The target was a TIGR02450 family Trp-rich protein from Gammaproteobacteria.

Target sequence: MHQINPNKLLLSKWTSTSPQYKEKHFIVTKLIRDEEETVIECVLEAVINKNQHTTPWQVLKSSDNWQQGWK

Starting minibinder sequence: SNFQEKQLRKLEKKLVKLIKLLAYFMKKKQYKKAYIVYYIILHEIDDYEKRYGGEDDEEFQRVTLIATSAISKIFAEALEEQNQ

Predicted starting complex, target first:
């Protein structure tokens, strides 16, 4: 599992190990916070088409599904 | 640093040439070659970040977002031309 500080996720680069729809490479473009300013979700934007996916940030912890950087 | 800024300018120039080449291959419908160039662009950005750090480098992140916007526009325009 990756060690992640969610407050530092903005503009981080990620590679899906099981790409769908030719969406393999992503950048985090937005962080979503609760009322206590805790990061709860992030927006992953696919490089190839700019499609955006809002997801709990913790999914990026899975090294089975995500590599950090653009591989 | 002055050295790191010089390396960022070198990256920028390389990315401009690669993005033009990507657009050329997409326009000519040489999609396998286009995908190779796309990977080269992304690996160049990733390699720069690994070597020099990028998290707090606002100019590097601006260069990156300009490049990714150009990439997605090239792919979108080529796909629309196919569907005409």
């Amino acid at each position: 599992m990756h060690q992640i500080n969610p407050n530092k996720l903005l503009l981080s680069k990620w590679t899906s190990t099981s790409p769908q729809y030719k969406e393999k490479h992503f950048i985090v473009t937005k962080l979503i916070r609760d009322e206590e300013e805790t990061v709860i979700e992030c927006v992953l934007e696919a490089v190839i088409n700019k499609n955006q996916h809002t997801t709990p940030w913790q999914v990026l912890k899975s090294s089975d599904n995500w590599q950090q950087g653009w591989k | 640093s002055n050295f790191q800024e010089k390396q960022l300018r070198k990256l920028e120039k390389k990315l401009v040439k690669l993005i033009k080449l990507l657009a050329y291959f997409m326009k000519k419908k040489q999609y396998k070659k286009a995908y190779i160039v796309y990977y080269i662009i992304l690996h160049e950005i990733d390699d720069y970040e690994k070597r020099y750090g990028g998290e707090d480098d606002e100019e590097f992140q601006r260069v990156t977002l300009i490049a990714t916007s150009a990439i997605s526009k090239i792919f979108a325009e080529a796909l629309e031309e196919q569907n005409q």

All structures and outcomes were computed predictions, and none was confirmed by experiment.

## Trial 1: Leu42 and Asp46

The binder received alanine in place of Leu42 and asparagine in place of Asp46, both in helix 2. Leu42 had rested against target His25 and Trp70. Asp46 had touched target Gly69 and Trp70, hydrogen-bonded to the Trp70 backbone and formed a salt bridge with Lys71.

Under these substitutions, predicted affinity fell below that of the starting design. Both residues still reached target Trp70 and the hydrogen bond survived, but their contacts with His25, Gly69 and Lys71 disappeared. The shorter side chain, the missing charge or both probably accounted for the decline.

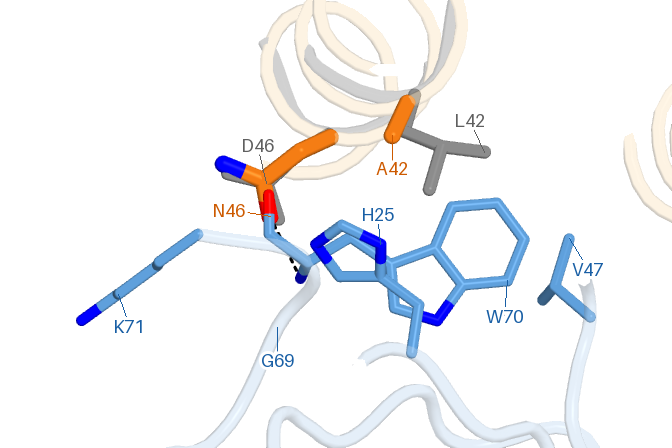
Alanine in place of Leu42 and asparagine in place of Asp46, with old side chains gray, new ones orange, and target His25, Val47, Gly69, Trp70 and Lys71 blue. The close-ups each come from a single predicted structure, whose polar contacts are dashed; the discussion ignores those that don't recur across predictions.

## Trial 2: Glu49 and Ser69

This trial put lysine in place of Glu49 (helix 2) and alanine in place of Ser69 (helix 3). Glu49 had formed a salt bridge with target Lys13, while Ser69 had only grazed target Lys50.

Against the target, the variant was predicted to perform far worse than the starting design. No reliable binding arrangement emerged, but repulsion between the new lysine and target Lys13 was a plausible cause.

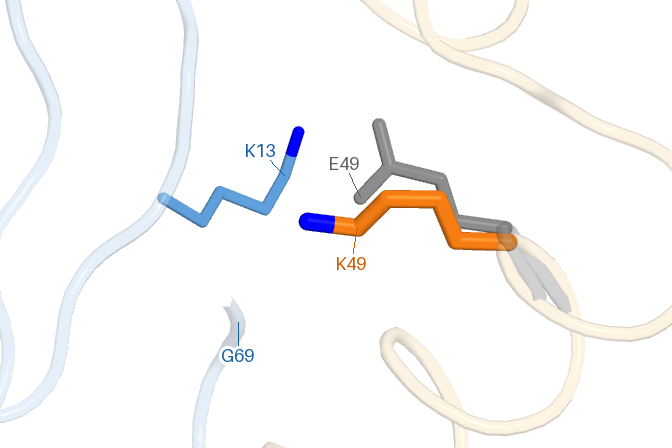
Lysine in place of Glu49, overlaid on the earlier pose, with target Lys13 and Gly69.

## Trial 3: Leu42 and Leu65

Tyrosine went in place of Leu42, which had touched target His25 and Trp70, and phenylalanine in place of Leu65 (helix 3), which had brushed target Leu11 and Ile27.

Introducing them gave far looser predicted binding than the starting design, and the binder could not be placed with confidence. Either aromatic ring may have been too bulky for a space that suited leucine.

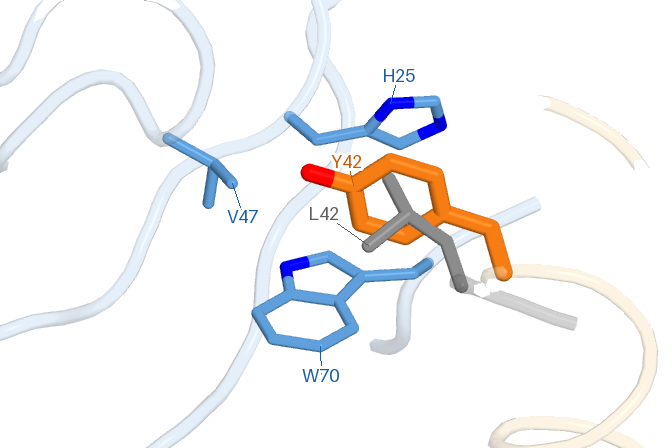
Tyrosine in place of Leu42, with target His25, Val47 and Trp70.

## Trial 4: Asp46 and Thr64

The substitutions were phenylalanine in place of Asp46, the partner of target Gly69, Trp70 and Lys71, and aspartate in place of Thr64 (helix 3), which had also lain against Trp70.

Benchmarked against the starting design, the variant ranked far lower for predicted binding, and its position on the target was uncertain. Phenylalanine's side chain could not supply aspartate's hydrogen bond or salt bridge, and burying a new charge beside the tryptophan may have added a penalty.

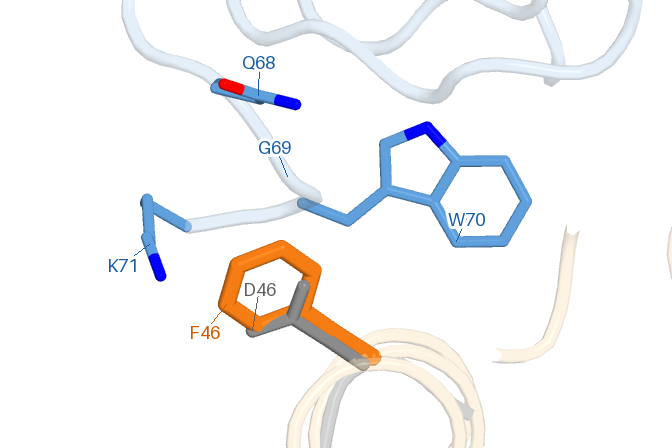
Phenylalanine in place of Asp46, overlaid on the earlier pose, with target Gln68, Gly69, Trp70 and Lys71.

## Trial 5: Leu42 and Lys50

Helix 2 received phenylalanine in place of Leu42, beside target His25 and Trp70, and arginine in place of binder Lys50, which had sat near the similarly charged target Lys71.

With this pair, the binder was expected to bind far less avidly than the starting design. The model gave no dependable contacts. Arginine retained the positive charge, so crowding by another ring at position 42 seemed the likelier cause, though it was not isolated.

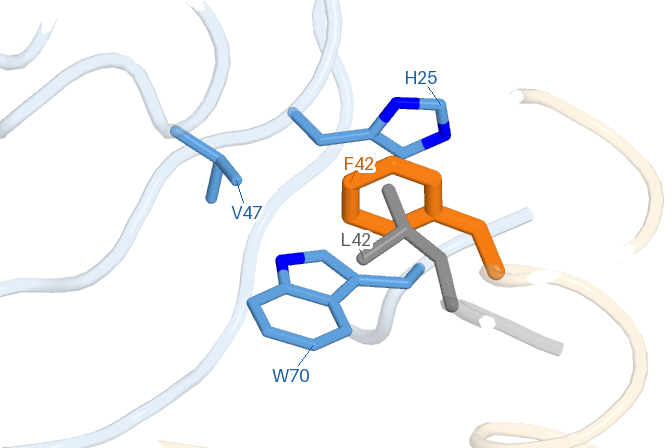
Phenylalanine in place of Leu42, with target His25, Val47 and Trp70.

## Trial 6: Ile19 and Ile40

This trial put leucine in place of Ile19 (helix 1) and threonine in place of Ile40 (helix 2). Neither isoleucine had touched the target consistently.

Under these substitutions, predicted affinity moved sharply upward, and both were carried forward in the best design so far. Neither new residue made a lasting target contact, although binder Leu65 now settled against target Leu11. The contacts did not readily explain so large a gain; altered packing among the binder's helices was one possibility.

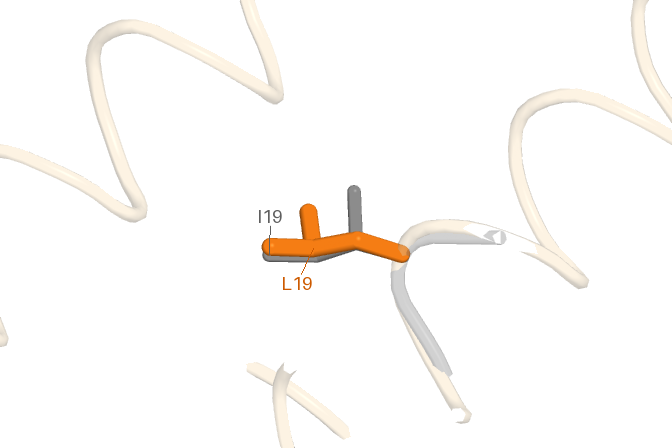
Leucine in place of Ile19, with no target residue near enough to draw.

## Trial 7: Leu42 and Asp46

Tyrosine went in place of Leu42 and asparagine in place of Asp46. The leucine had touched target His25 and Trp70, while the aspartate had touched Gly69 and hydrogen-bonded to the Trp70 backbone.

The modelled variant performed far worse against the target than the best design so far, with no credible placement. Asparagine had accompanied a milder loss in trial 1, which cast suspicion on tyrosine's bulk, although the parent designs differed.

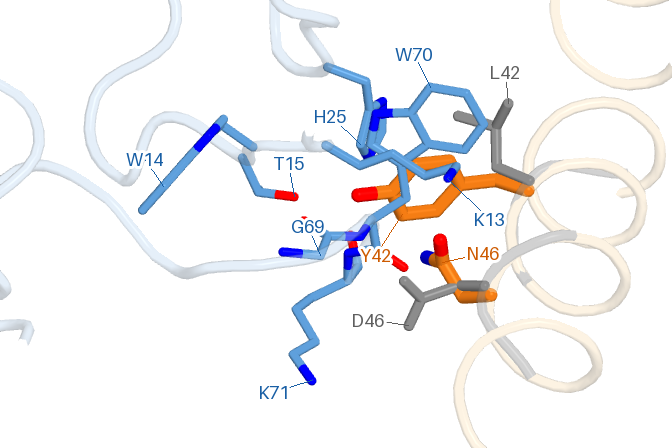
Tyrosine in place of Leu42 and asparagine in place of Asp46, overlaid on the earlier pose, with target residues including His25, Gly69, Trp70 and Lys71.

## Trial 8: Leu42 and Glu49

The binder took lysine in place of Leu42, the neighbour of target His25 and Trp70, and leucine in place of Glu49, the salt-bridge partner of target Lys13.

Once these were introduced, predicted binding was far looser than for the best design so far. The new contacts could not be trusted, but the chemistry suggested two mismatches: a charge where a hydrophobic side chain had fitted, and a hydrocarbon where an acid had met a lysine.

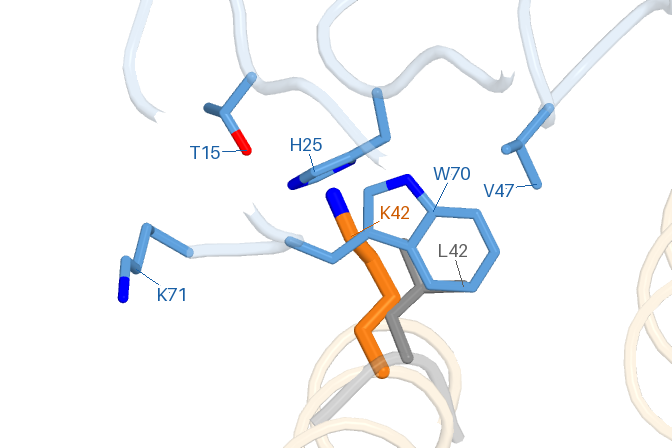
Lysine in place of Leu42, overlaid on the earlier pose, with target residues including His25, Val47 and Trp70.

## Trial 9: Glu55 and Thr64

The substitutions were serine in place of Glu55, a loop residue that had formed a salt bridge with target Lys8, and lysine in place of Thr64, which had touched target Trp70.

Compared with the best design so far, the variant ranked far lower for predicted binding and lacked a well-defined pose. Both charges had now fared poorly at position 64, suggesting a preference for a small neutral residue, but each trial had also removed an interface acid.

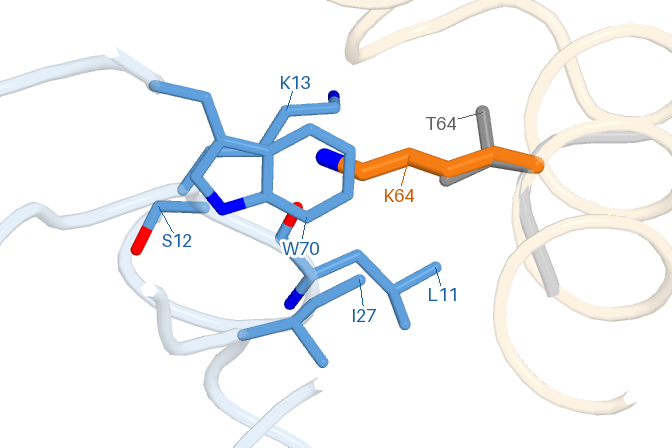
Lysine in place of Thr64, overlaid on the earlier pose, with target residues including Leu11, Lys13 and Trp70.

## Trial 10: His43 and Phe75

Isoleucine went in place of His43 (helix 2), which had leaned on target Lys71, and arginine in place of Phe75 (helix 3), which had rested on target Ile48.

With these changes, the binder was predicted to hold the target far less avidly than the best design so far. Its placement was unreliable, but trading a hydrophobic ring for a charge beside target Ile48 offered a reasonable explanation.

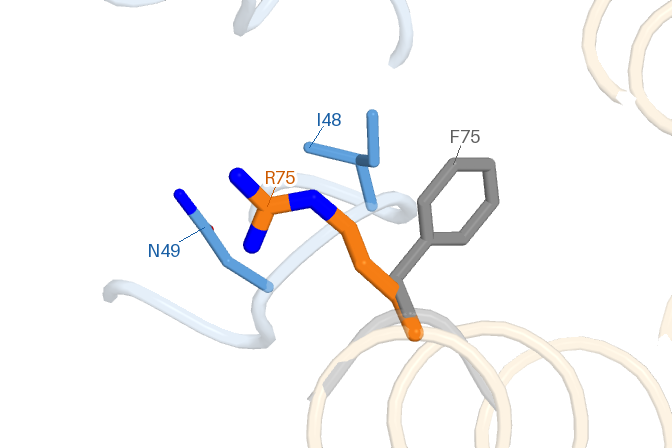
Arginine in place of Phe75, with target Ile48 and Asn49.

## Trial 11: Tyr39 and Ser69

The binder received glutamate in place of Tyr39 (helix 2) and aspartate in place of Ser69. Tyr39 had hydrogen-bonded to target Lys24 and touched His25, while Ser69 had scarcely reached target Lys50.

Under this pair, computed affinity moved upward, and both substitutions joined the best design so far. Glu39 formed a salt bridge with target Lys24, and Asp69 with target Lys50. Binder Leu42 gained packing against target Val47, as did binder Glu49 against target Lys13, while binder Tyr35 lost contact with target Ile48. Better charge pairing probably drove the gain, though neither acid could be credited alone.

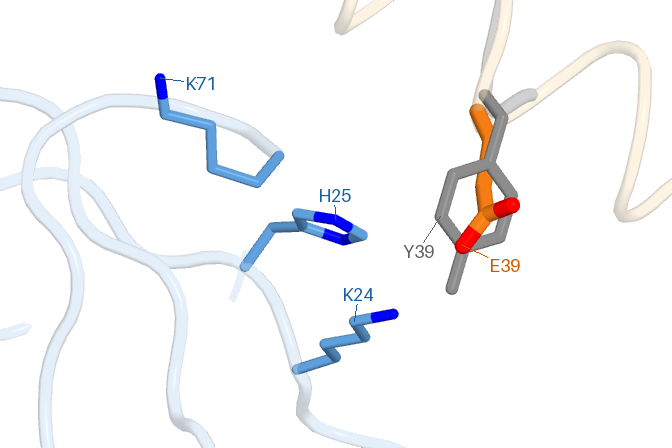
Glutamate in place of Tyr39, with target Lys24, His25 and Lys71.

## Trial 12: Phe25 and Gln30

Asparagine went in place of both Phe25 (helix 1) and Gln30 (a loop), neither of which had steadily engaged the target.

In the prediction, the variant performed on par with the best design so far and was not kept. The asparagines also stayed out of the interface, which probably explained the tie.

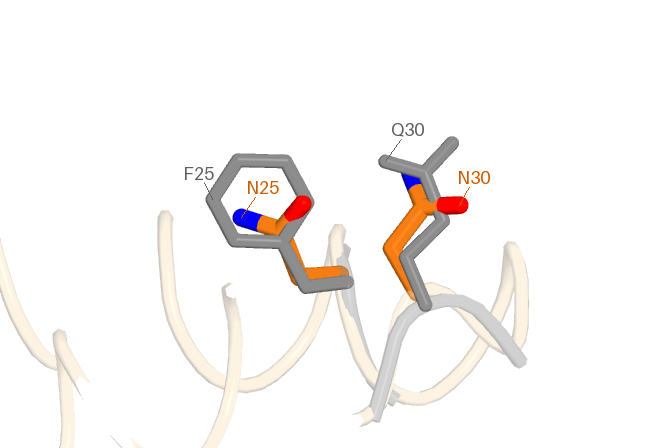
Asparagine in place of Phe25 and Gln30, with no target residue within drawing range.

## Trial 13: Leu42 and Phe60

This trial put isoleucine in place of Leu42, which had touched target His25, Val47 and Trp70, and tyrosine in place of Phe60 (helix 3), which had lain against target Lys13.

Introducing them loosened predicted binding relative to the best design so far. Ile42 lost the contact with target Val47, and Tyr60 exchanged packing for a hydrogen bond to target Lys13. Binder Asp46, Glu49 and Leu65 also lost packing against target Gly69, Lys13 and Leu11, respectively. Even modest changes of shape apparently disturbed the wider fit.

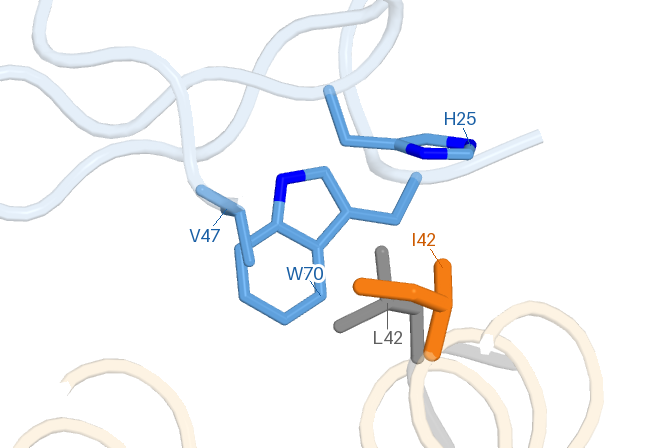
Isoleucine in place of Leu42, with target His25, Val47 and Trp70.

## Trial 14: Phe25 and Glu77

The substitutions were asparagine in place of Phe25 and lysine in place of Glu77 (helix 3). Neither original residue had a persistent target contact.

Benchmarked against the best design so far, the variant ranked about equally for predicted binding and was set aside. No steady contacts appeared, so the charge reversal was probably tolerated because it lay outside the interface.

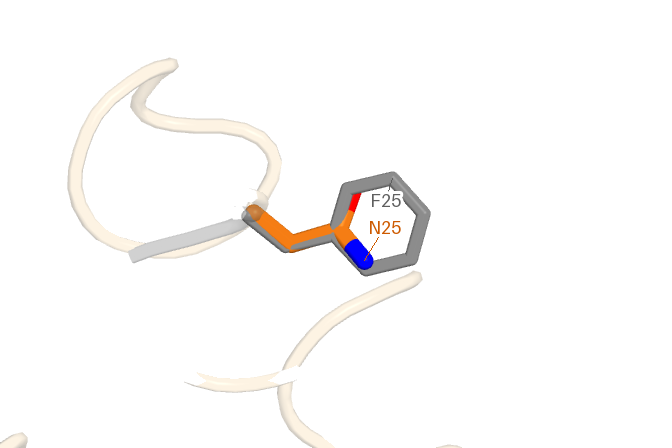
Asparagine in place of Phe25, with no target residue close enough to show.

## Trial 15: Gln4 and Glu59

The binder took leucine in place of Gln4 (helix 1) and aspartate in place of Glu59 (helix 3), positions without regular partners on the target.

With these substitutions, it was expected to bind much like the best design so far, which was retained. Neither new residue engaged the target. Binder Glu39 gained packing against target His25 while binder Leu65 lost it against target Leu11, shifts that may have been minor or offsetting.

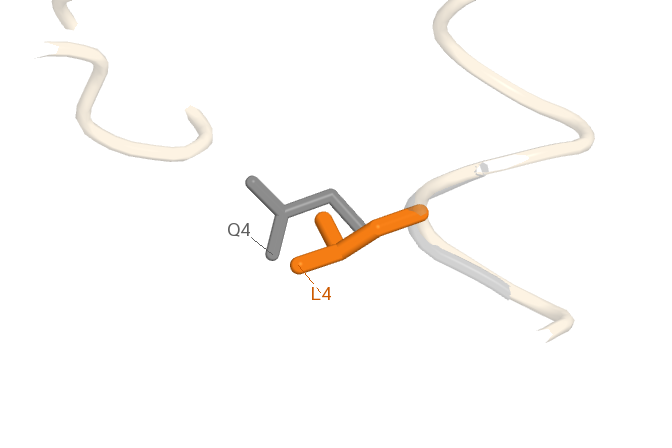
Leucine in place of Gln4, with no target residue near enough to draw.

## Trial 16: Lys6 and Gln82

Arginine went in place of Lys6 (helix 1) and alanine in place of Gln82 (helix 3). Both original residues had lacked stable target contacts.

Under these substitutions, predicted affinity hardly moved, and the best design so far stood. The new residues likewise remained outside the interface, the likely reason for the lack of effect.

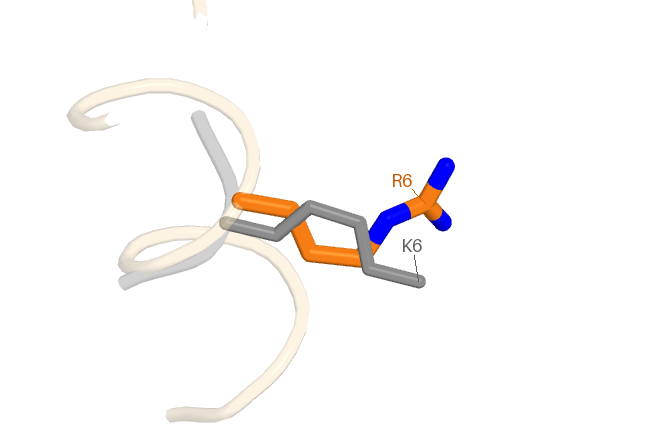
Arginine in place of Lys6, with no target residue within drawing range.

## What the predictions favored

The best design overall came from trial 11 and was predicted to bind far better than the start. It carried leucine in place of Ile19, glutamate in place of Tyr39, threonine in place of Ile40 and aspartate in place of Ser69.

Final sequence: SNFQEKQLRKLEKKLVKLLKLLAYFMKKKQYKKAYIVYETILHEIDDYEKRYGGEDDEEFQRVTLIATDAISKIFAEALEEQNQ

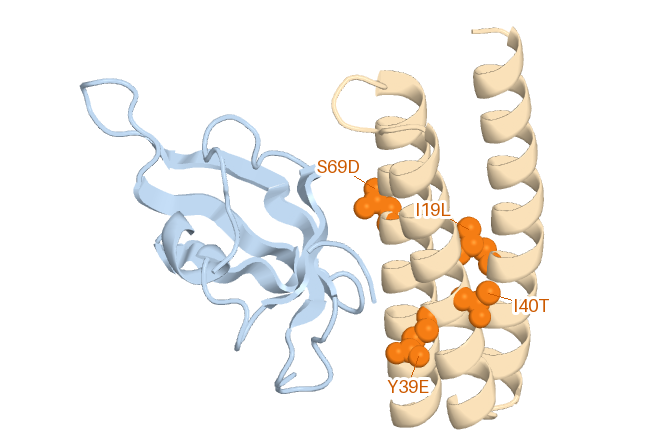
The whole final complex, with the target pale blue, the binder pale orange and the substituted side chains as orange spheres.

The predictions favored a closely fitted, largely uncharged centre on helices 2 and 3. Binder Leu42, Ile45, Thr64 and Thr68 surrounded target Trp70, whose backbone hydrogen-bonded to binder Asp46. Binder Tyr38, Leu42, Ile71 and Phe75 covered the patch formed by target His25, Val47 and Ile48.

Around this centre, they favored acids facing lysines: binder Glu39, Glu49, Glu55 and Asp69 paired with target Lys24, Lys13, Lys8 and Lys50, respectively. They also favored binder Leu19 and Thr40 together, although neither steadily touched the target.

Because substitutions came in pairs, preferences at single positions remained inferences. Within that limit, the predictions favored keeping leucine at binder position 42 over smaller, differently branched, aromatic or charged replacements, preserving the interface acids, and avoiding charge at binder positions 64 and 75.